Student: How does an antibody grip a site that mixes exposed backbone, aromatic rings and charges of both signs? The target is an H-type lectin domain-containing protein from an unclassified Rhizobium: MLFKNSIQGGRIEVFSSEEGWTLSEGSGDRSYWKRLVFEREFMHAPFVTVSLSGLDASKDSNLRLVLGPHNITPFGFDMEIRTWADTTINYVALTWMAYEIVE

The starting Fv, numbered sequentially along each chain, is: VH: QVQLQQSGAELARPGASVKLSCKASGYTFTDSIINWVKQRTGQGLEWIGEILVPSGLKYYNEKFKGKATLTADKSSSTAYMQLSSLTSEDSAVYFCTRAKQKGRYYVPNLKYWGQGTLVTVSA VL: QAVVTQESALTTSPGETVTLTCRSSTGAVGERHYANWVQEKPDHLFTGLIGGTSNRFPGVPARFSGSLIGDKAALTITGAQTEDEAIYFCALYYKFPFVFGGGTKLTVL

Predicted starting complex, target first:
Amino acid sequence: MLFKNSIQGGRIEVFSSEEGWTLSEGSGDRSYWKRLVFEREFMHAPFVTVSLSGLDASKDSNLRLVLGPHNITPFGFDMEIRTWADTTINYVALTWMAYEIVE
Amino acid sequence: QVQLQQSGAELARPGASVKLSCKASGYTFTDSIINWVKQRTGQGLEWIGEILVPSGLKYYNEKFKGKATLTADKSSSTAYMQLSSLTSEDSAVYFCTRAKQKGRYYVPNLKYWGQGTLVTVSA
Amino acid sequence: QAVVTQESALTTSPGETVTLTCRSSTGAVGERHYANWVQEKPDHLFTGLIGGTSNRFPGVPARFSGSLIGDKAALTITGAQTEDEAIYFCALYYKFPFVFGGGTKLTVL
């Protein structure tokens, strides 16, 4: 049972049709946020990584993208997809992994 | 000195809406997590929800979904809670609390409290 | 749905040590629940005391300490004072933020 709680992961696809998506229009700092709740809680706040696996962005501006976890707790984290300036992003796919090393 | 100043008492009729405010001073509002808490007269506390000011993310106790709406205005350093479709069950004192969001990890806390806002719903 | 349970009332005397407890319906209370302790004095005066199980907030008297004892969170007042007469709430963090206990009324005679 302890080994099952040491690593969790998943895949997320987010389209511009999602409620709260502001990355496909406008300019300046823009973020899409999504809370991820772990299926099983960790004993402590885990290490979390978020990796890009797909992207649809306009060719008409520089590509600008930051992904990251925030507000990491043993129960979940908030995922941010962020862009700025005149960038247009229509779709993001990402994978995430969370783990803790129990000593 | 951290201070949360809440708006004054509200008297409302059933079916109406009220909007309570919680103004911050003595800290950076834009890194705040604001919780809202309900206390009925002589009763315990119920957590209503939180708003994470940096992200605008909001989380509600299921009991209060559809009842409470949380917002924040960074320019005025003020958090708001709107209570809709008021009934006598909504008569209570409502508190805001503040925690600091720092870094990638969040340590939930109920450190700082406002003075409370009395809401009275009467026919 | 989680339920947080506290003693309804406790009585102590000045100078005595008293311990208030906080139990979760979901099982043992651990560090991941970030137990918070909050003091309510007359006229709805709320003050945070402890967060994250044992972290005393700045300005809180050293006689207040937080811990885990068995499966419960605990608030210990070492050398109670008459001014400590108050209602004490614990709050536990879950997937859904904070659930409060019913509060413990502490009387200091």

Tutor: Its heavy-chain CDR3 pairs backbone to backbone with target N71 and I72, its heavy-chain CDR2 covers target W33, R35 and D78, and its light-chain loops surround target P74 and F75. All structures and outcomes here are computed predictions, plausible but untested by experiment.

Student: How does binding shift with light-chain Y34W and Y94D? Y34 rests on target P74, while Y94 grazes F75.

Tutor: It is predicted to shift downward. No reliable pose emerges, so the contacts cannot say which replacement hurts.

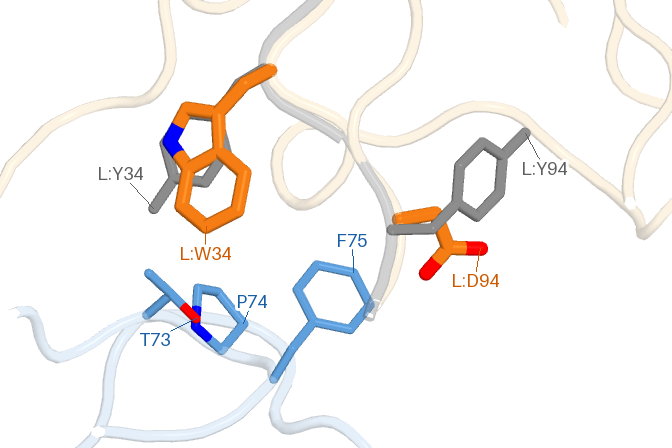
Light-chain Y34W and Y94D laid onto the earlier pose, with old side chains gray, new ones orange, and target T73, P74 and F75 blue. In every panel, a dashed line is a polar contact in that particular model; a bond that most other predictions lack is treated as absent in the text.

Student: What's the outcome of heavy-chain Y105N with light-chain R32S and Y94L? Y105 lies against target A45 and I72 and hydrogen-bonds to P46's backbone. R32 salt-bridges target E41 and contacts P74 and F75, which Y94 brushes.

Tutor: A large predicted reduction, with no dependable pose. Shortening two well-engaged side chains together is a plausible cause.

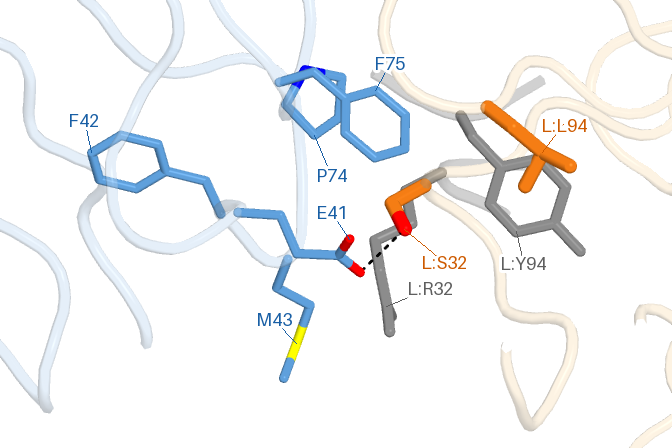
Light-chain R32S and Y94L near target E41, P74 and F75.

Student: Any benefit from light-chain R32L and Y93L? R32 pairs with target E41, and Y93 covers T73 and F75.

Tutor: None; the pair is a predicted liability, and its placement is uncertain. Leucine offers neither a charge nor a ring, and either loss may matter.

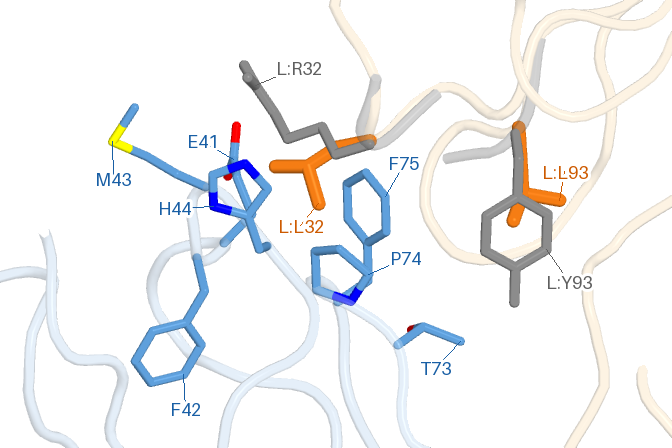
Light-chain R32L and Y93L laid onto the earlier pose near target E41, T73 and F75.

Student: Does light-chain Y94V alone, at the fringe of target F75, bring stronger binding than the incumbent's?

Tutor: No, predicted binding is about equal, so the incumbent stays. Valine also skims F75, while light-chain K95 loses touch with target V37. This tyrosine ring seems dispensable.

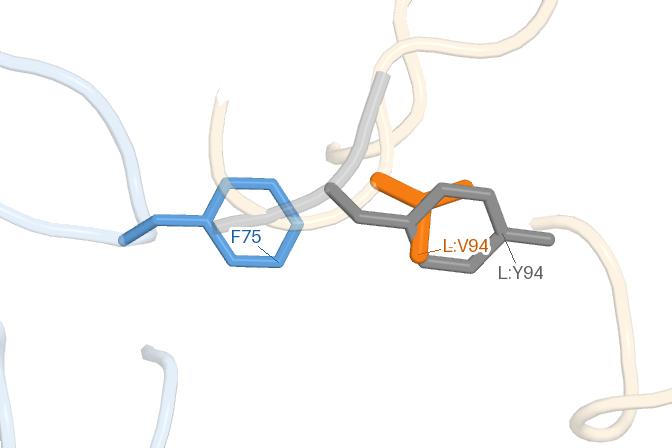
Light-chain Y94V beside target F75.

Student: How does binding shift with heavy-chain R104G plus light-chain Y94E and K95R? R104 hydrogen-bonds to the target backbone at P69, N71 and I72. Y94 grazes target F75, and K95 meets V37.

Tutor: Downward in the model, without a trustworthy pose. Glycine might loosen the paired backbone, but this candidate doesn't isolate that effect.

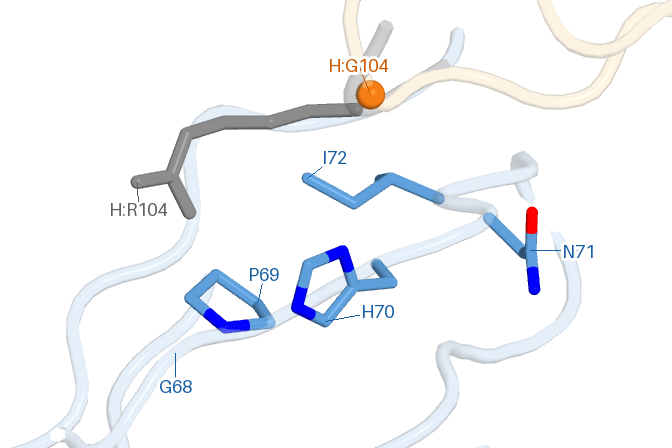
Heavy-chain R104G near target P69, N71 and I72.

Student: What comes of heavy-chain E50L, R104S and Y105R? E50 only brushes target R35, while R104 and Y105 bond to target backbone, including P69 and P46 respectively.

Tutor: A large computed reduction. The pose is unresolved, though disrupting neighbouring CDR3 contacts could account for the loss.

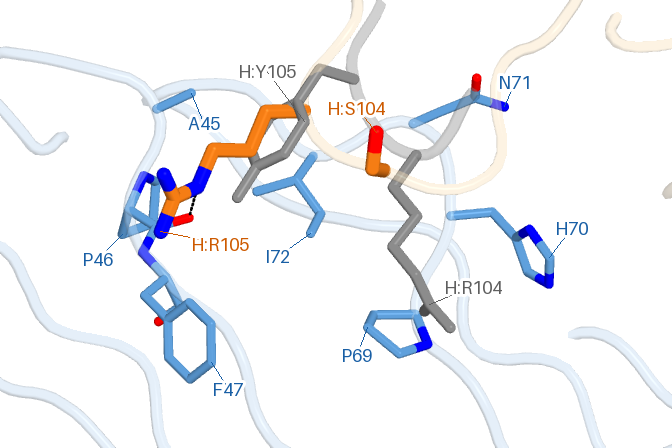
Heavy-chain R104S and Y105R near target P46, P69 and I72.

Student: Any benefit from heavy-chain L52T? The leucine makes only glancing contact with target R35, N71 and D78.

Tutor: Yes, a large predicted benefit, making this candidate the incumbent. Threonine hydrogen-bonds to target R35, heavy-chain L57 gains contact with that arginine, and light-chain K95 reaches target F75. A small hydroxyl-bearing side chain probably suits these polar surroundings better than leucine.

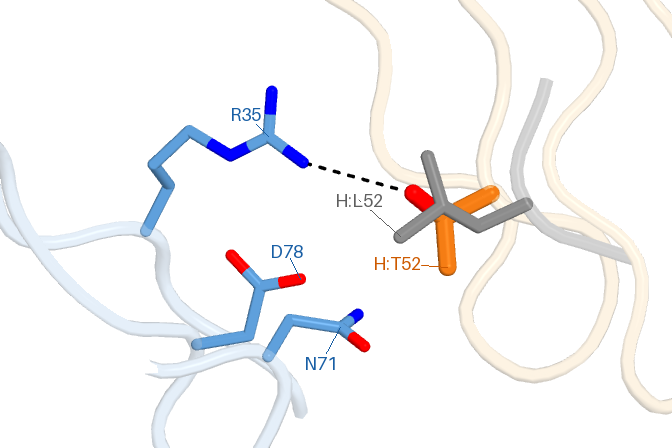
Heavy-chain L52T near target R35, N71 and D78.

Student: Do light-chain R32H, Y34D and Y94V strengthen binding? The originals respectively salt-bridge target E41, lean on P74 and skim F75.

Tutor: No, predicted binding weakens sharply. Histidine touches target M43, P74 and F75 but forms no salt bridge, aspartate has no lasting contact, and valine still skims F75. Since Y94V alone looks neutral, the other two are the likelier causes.

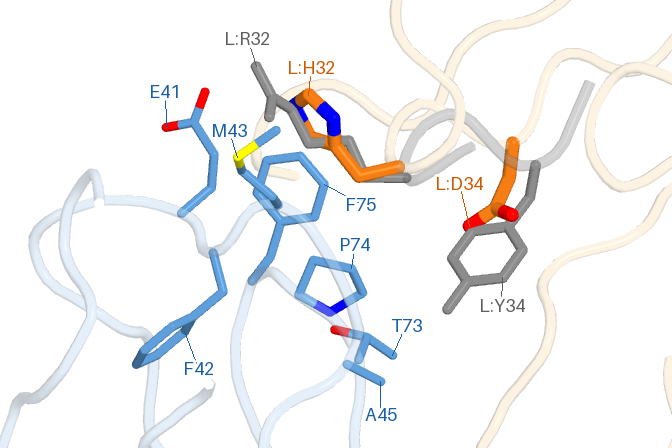
Light-chain R32H and Y34D near target E41, M43, P74 and F75.

Student: Which way does binding move with heavy-chain S55T and Y59R plus light-chain R32Y? S55 sits against target W33, Y59 against R35, and R32 against E41, P74 and F75.

Tutor: Steeply downward, by prediction, with no settled pose. An arginine beside target R35 could be repelled, although the other replacements may contribute.

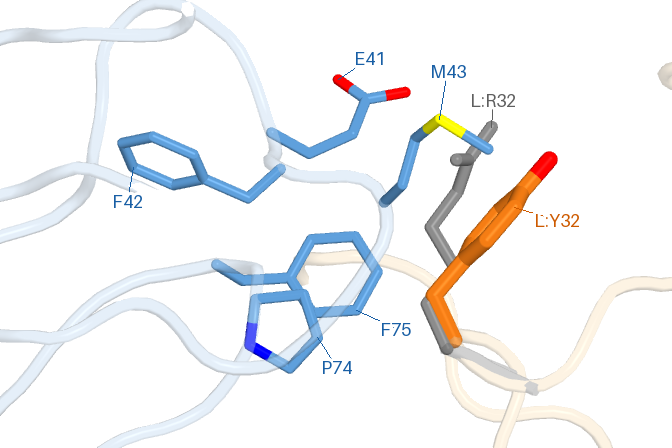
Light-chain R32Y laid onto the earlier pose near target E41, P74 and F75.

Student: What's the outcome of heavy-chain Y105S with light-chain G30A? Y105 engages target A45, P46 and I72; G30 has no stable contact.

Tutor: A predicted reduction. Serine merely grazes target A45, N71 and I72, and heavy-chain R104 loses its bond to target P69. Serine is probably too short to fill the tyrosine's place.

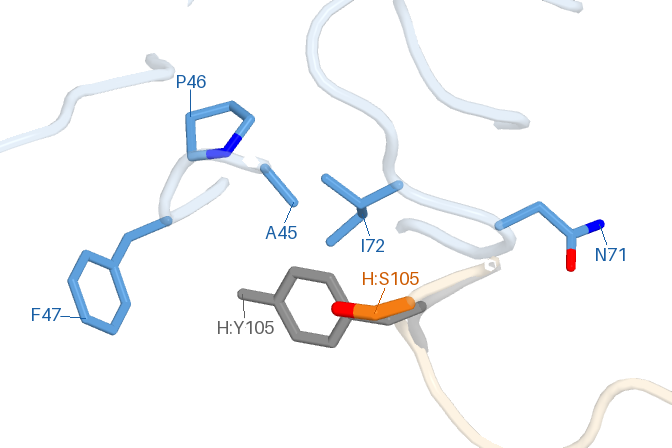
Heavy-chain Y105S near target A45, P46 and I72.

Student: Any benefit from light-chain R32Y alone, given the arginine's contacts with target E41, P74 and F75?

Tutor: None; it's a modelled liability. Tyrosine keeps those neighbours and hydrogen-bonds to E41, and light-chain F96 gains contact with target V37. A neutral hydrogen bond apparently cannot stand in for the salt bridge.

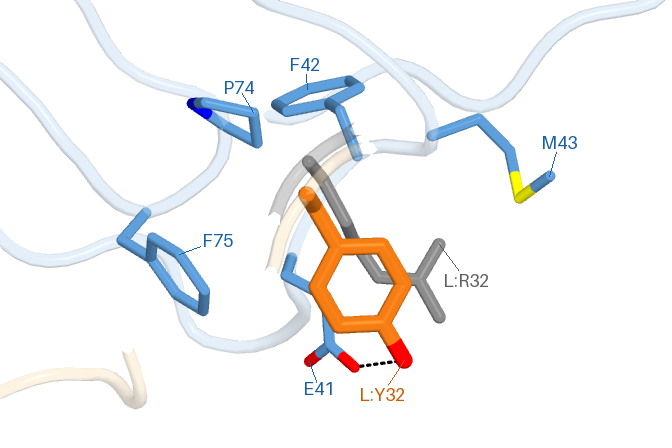
Light-chain R32Y near target E41, P74 and F75.

Student: Do heavy-chain K102E and G103D with light-chain G30A bring stronger binding? None of the original residues steadily touches the target.

Tutor: Yes, stronger binding is predicted, and all three enter the incumbent. The new residues make no steady contact either, and heavy-chain R104 loses its bond to target P69, so the contacts don't explain the gain. Altered charge or loop shape might.

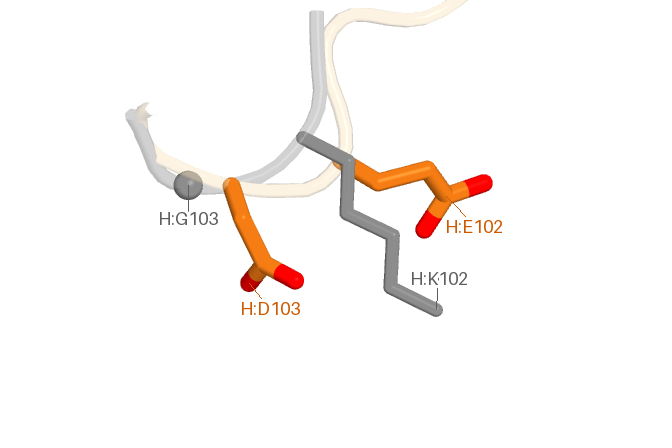
Heavy-chain K102E and G103D, with no target residue close enough to draw.

Student: How does binding shift with heavy-chain Y106E and light-chain Y34N? Y106 lies on target N71 and T73 and pairs with I72's backbone; Y34 rests on P74.

Tutor: Far downward in the prediction, with no reliable placement. Losing aromatic packing on both chains is a reasonable explanation.

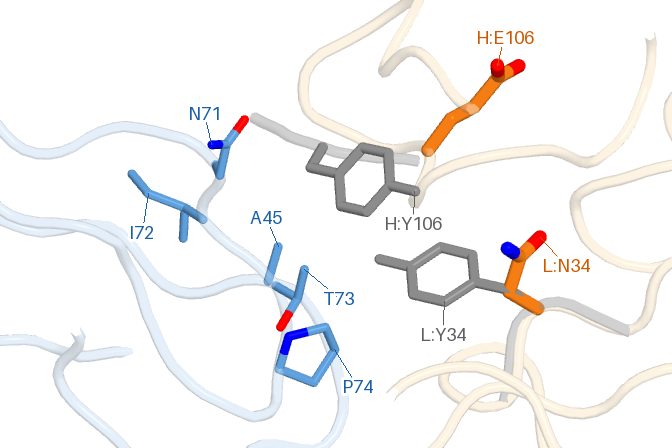
Heavy-chain Y106E and light-chain Y34N laid onto the earlier pose near target N71, I72, T73 and P74.

Student: What results from heavy-chain L57Q with light-chain K95L? L57 contacts target W33 and D78, and K95 contacts V37 and F75.

Tutor: A large predicted reduction and an uncertain pose. Glutamine may suit the tryptophan less well than leucine does, but neither replacement appears alone.

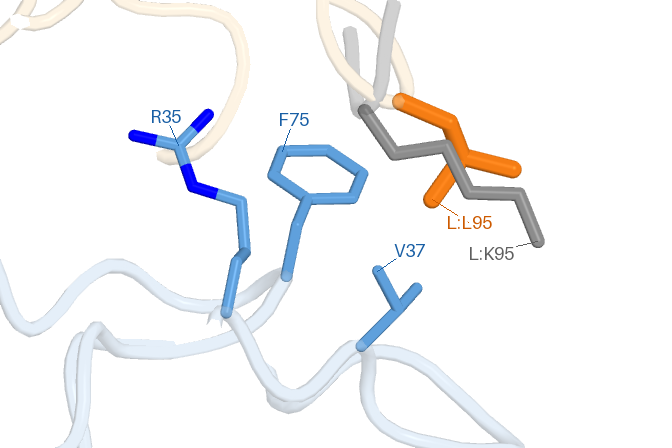
Light-chain K95L near target R35, V37 and F75.

Student: Any benefit from heavy-chain Q101E and N109Y? Q101 touches and hydrogen-bonds to target N71, while N109 has no persistent contact.

Tutor: Yes, a predicted benefit, and both join the incumbent. Glutamate nestles against target H70 and N71, hydrogen-bonding to the histidine and to N71's backbone. Heavy-chain R104 also bonds to H70 and regains target P69. Y109 makes no steady contact, so this network is the likelier explanation, though the replacements aren't separated.

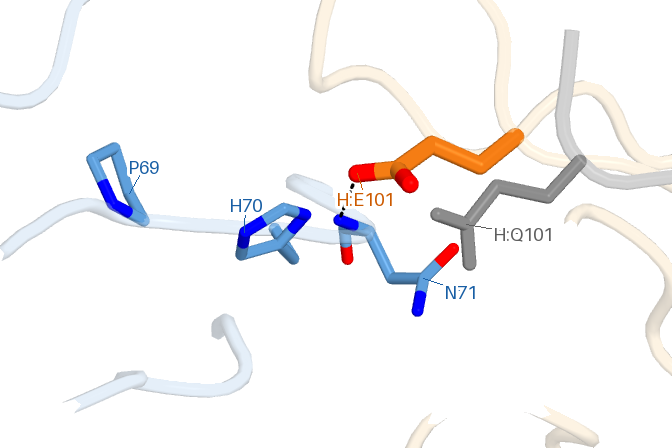
Heavy-chain Q101E near target P69, H70 and N71.

Student: Does heavy-chain E101K, at that contact with target H70 and N71, bind more strongly than the incumbent?

Tutor: No, computed binding weakens greatly. Lysine still hydrogen-bonds to H70 but loses the packing and the bond to N71. Heavy-chain Y105 loses packing against target P46, while light-chain K95 regains target V37. A long, positive side chain seems unable to sustain the network.

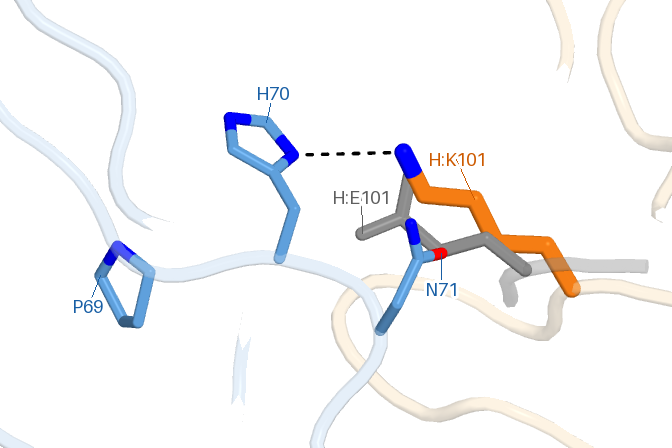
Heavy-chain E101K near target P69, H70 and N71.

Student: How does binding shift with light-chain R32Y on this incumbent? The arginine still pairs with target E41 and touches P74 and F75.

Tutor: Downward again, in the model. Tyrosine hydrogen-bonds to E41 and adds contact with target M43, and heavy-chain Y59 bonds to target R35. Those gains apparently don't repay the lost charge pairing.

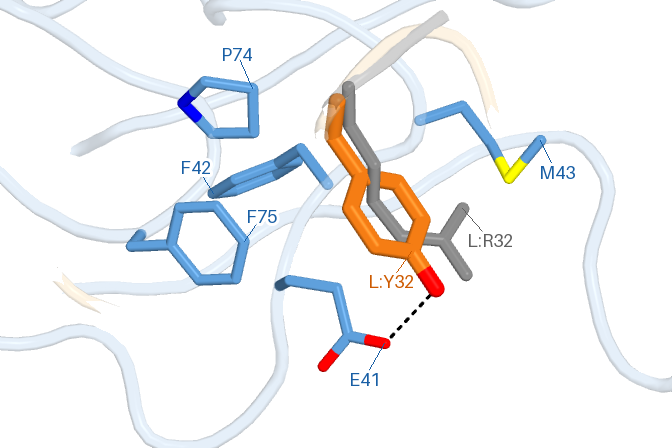
Light-chain R32Y near target E41, M43, P74 and F75.

Student: What's the outcome of heavy-chain S55D and E101T with light-chain R32M? S55 touches target W33, E101 engages H70 and N71, and R32 salt-bridges E41.

Tutor: A large predicted reduction, and the pose moves. Aspartate stays on W33, threonine bonds to N71 but not H70, and methionine keeps the packing without the salt bridge. Target R35 trades contact with heavy-chain L57 for light-chain F96. Several of these changes probably contribute.

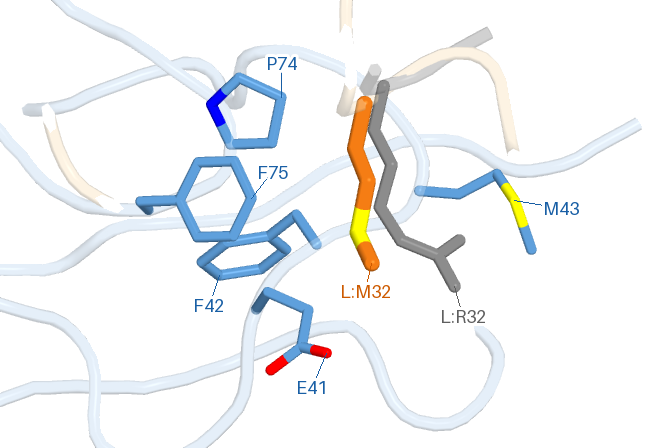
Light-chain R32M near target E41, P74 and F75.

Student: Which candidate is best overall?

Tutor: The one carrying heavy-chain L52T, Q101E, K102E, G103D and N109Y with light-chain G30A. It has a confidently modelled interface and is predicted to bind far better than the start: VH: QVQLQQSGAELARPGASVKLSCKASGYTFTDSIINWVKQRTGQGLEWIGEITVPSGLKYYNEKFKGKATLTADKSSSTAYMQLSSLTSEDSAVYFCTRAKEEDRYYVPYLKYWGQGTLVTVSA VL: QAVVTQESALTTSPGETVTLTCRSSTGAVAERHYANWVQEKPDHLFTGLIGGTSNRFPGVPARFSGSLIGDKAALTITGAQTEDEAIYFCALYYKFPFVFGGGTKLTVL

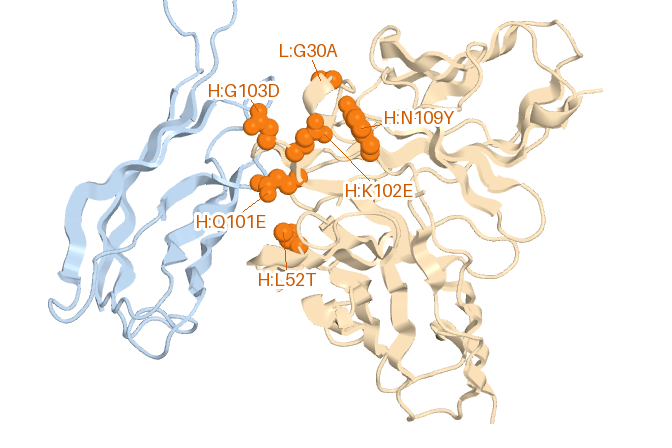
The whole final complex, with the target pale blue, the binder pale orange and side chains that differ from the start as orange spheres.

Student: So what does this target want from a binder?

Tutor: The predictions favor a heavy-chain CDR3 paired with the target backbone at N71 and I72, keeping R104 and the rings of Y105 and Y106, with glutamate at position 101 facing target H70. In heavy-chain CDR2, they favor small, polar T52, although its bond to target R35 isn't evident in the final complex, with S55, L57 and Y59 covering target W33 and R35.

Light-chain R32 supplies a positive partner for target E41, and every candidate replacing it fares worse. Light-chain Y34, Y93 and K95 pack around target P74 and F75, whereas light-chain position 94 tolerates valine.

The predictions argue against removing that salt bridge or placing lysine at heavy-chain 101. They also discourage trading the well-packed tyrosines for small or charged residues, though that evidence comes only from combined replacements.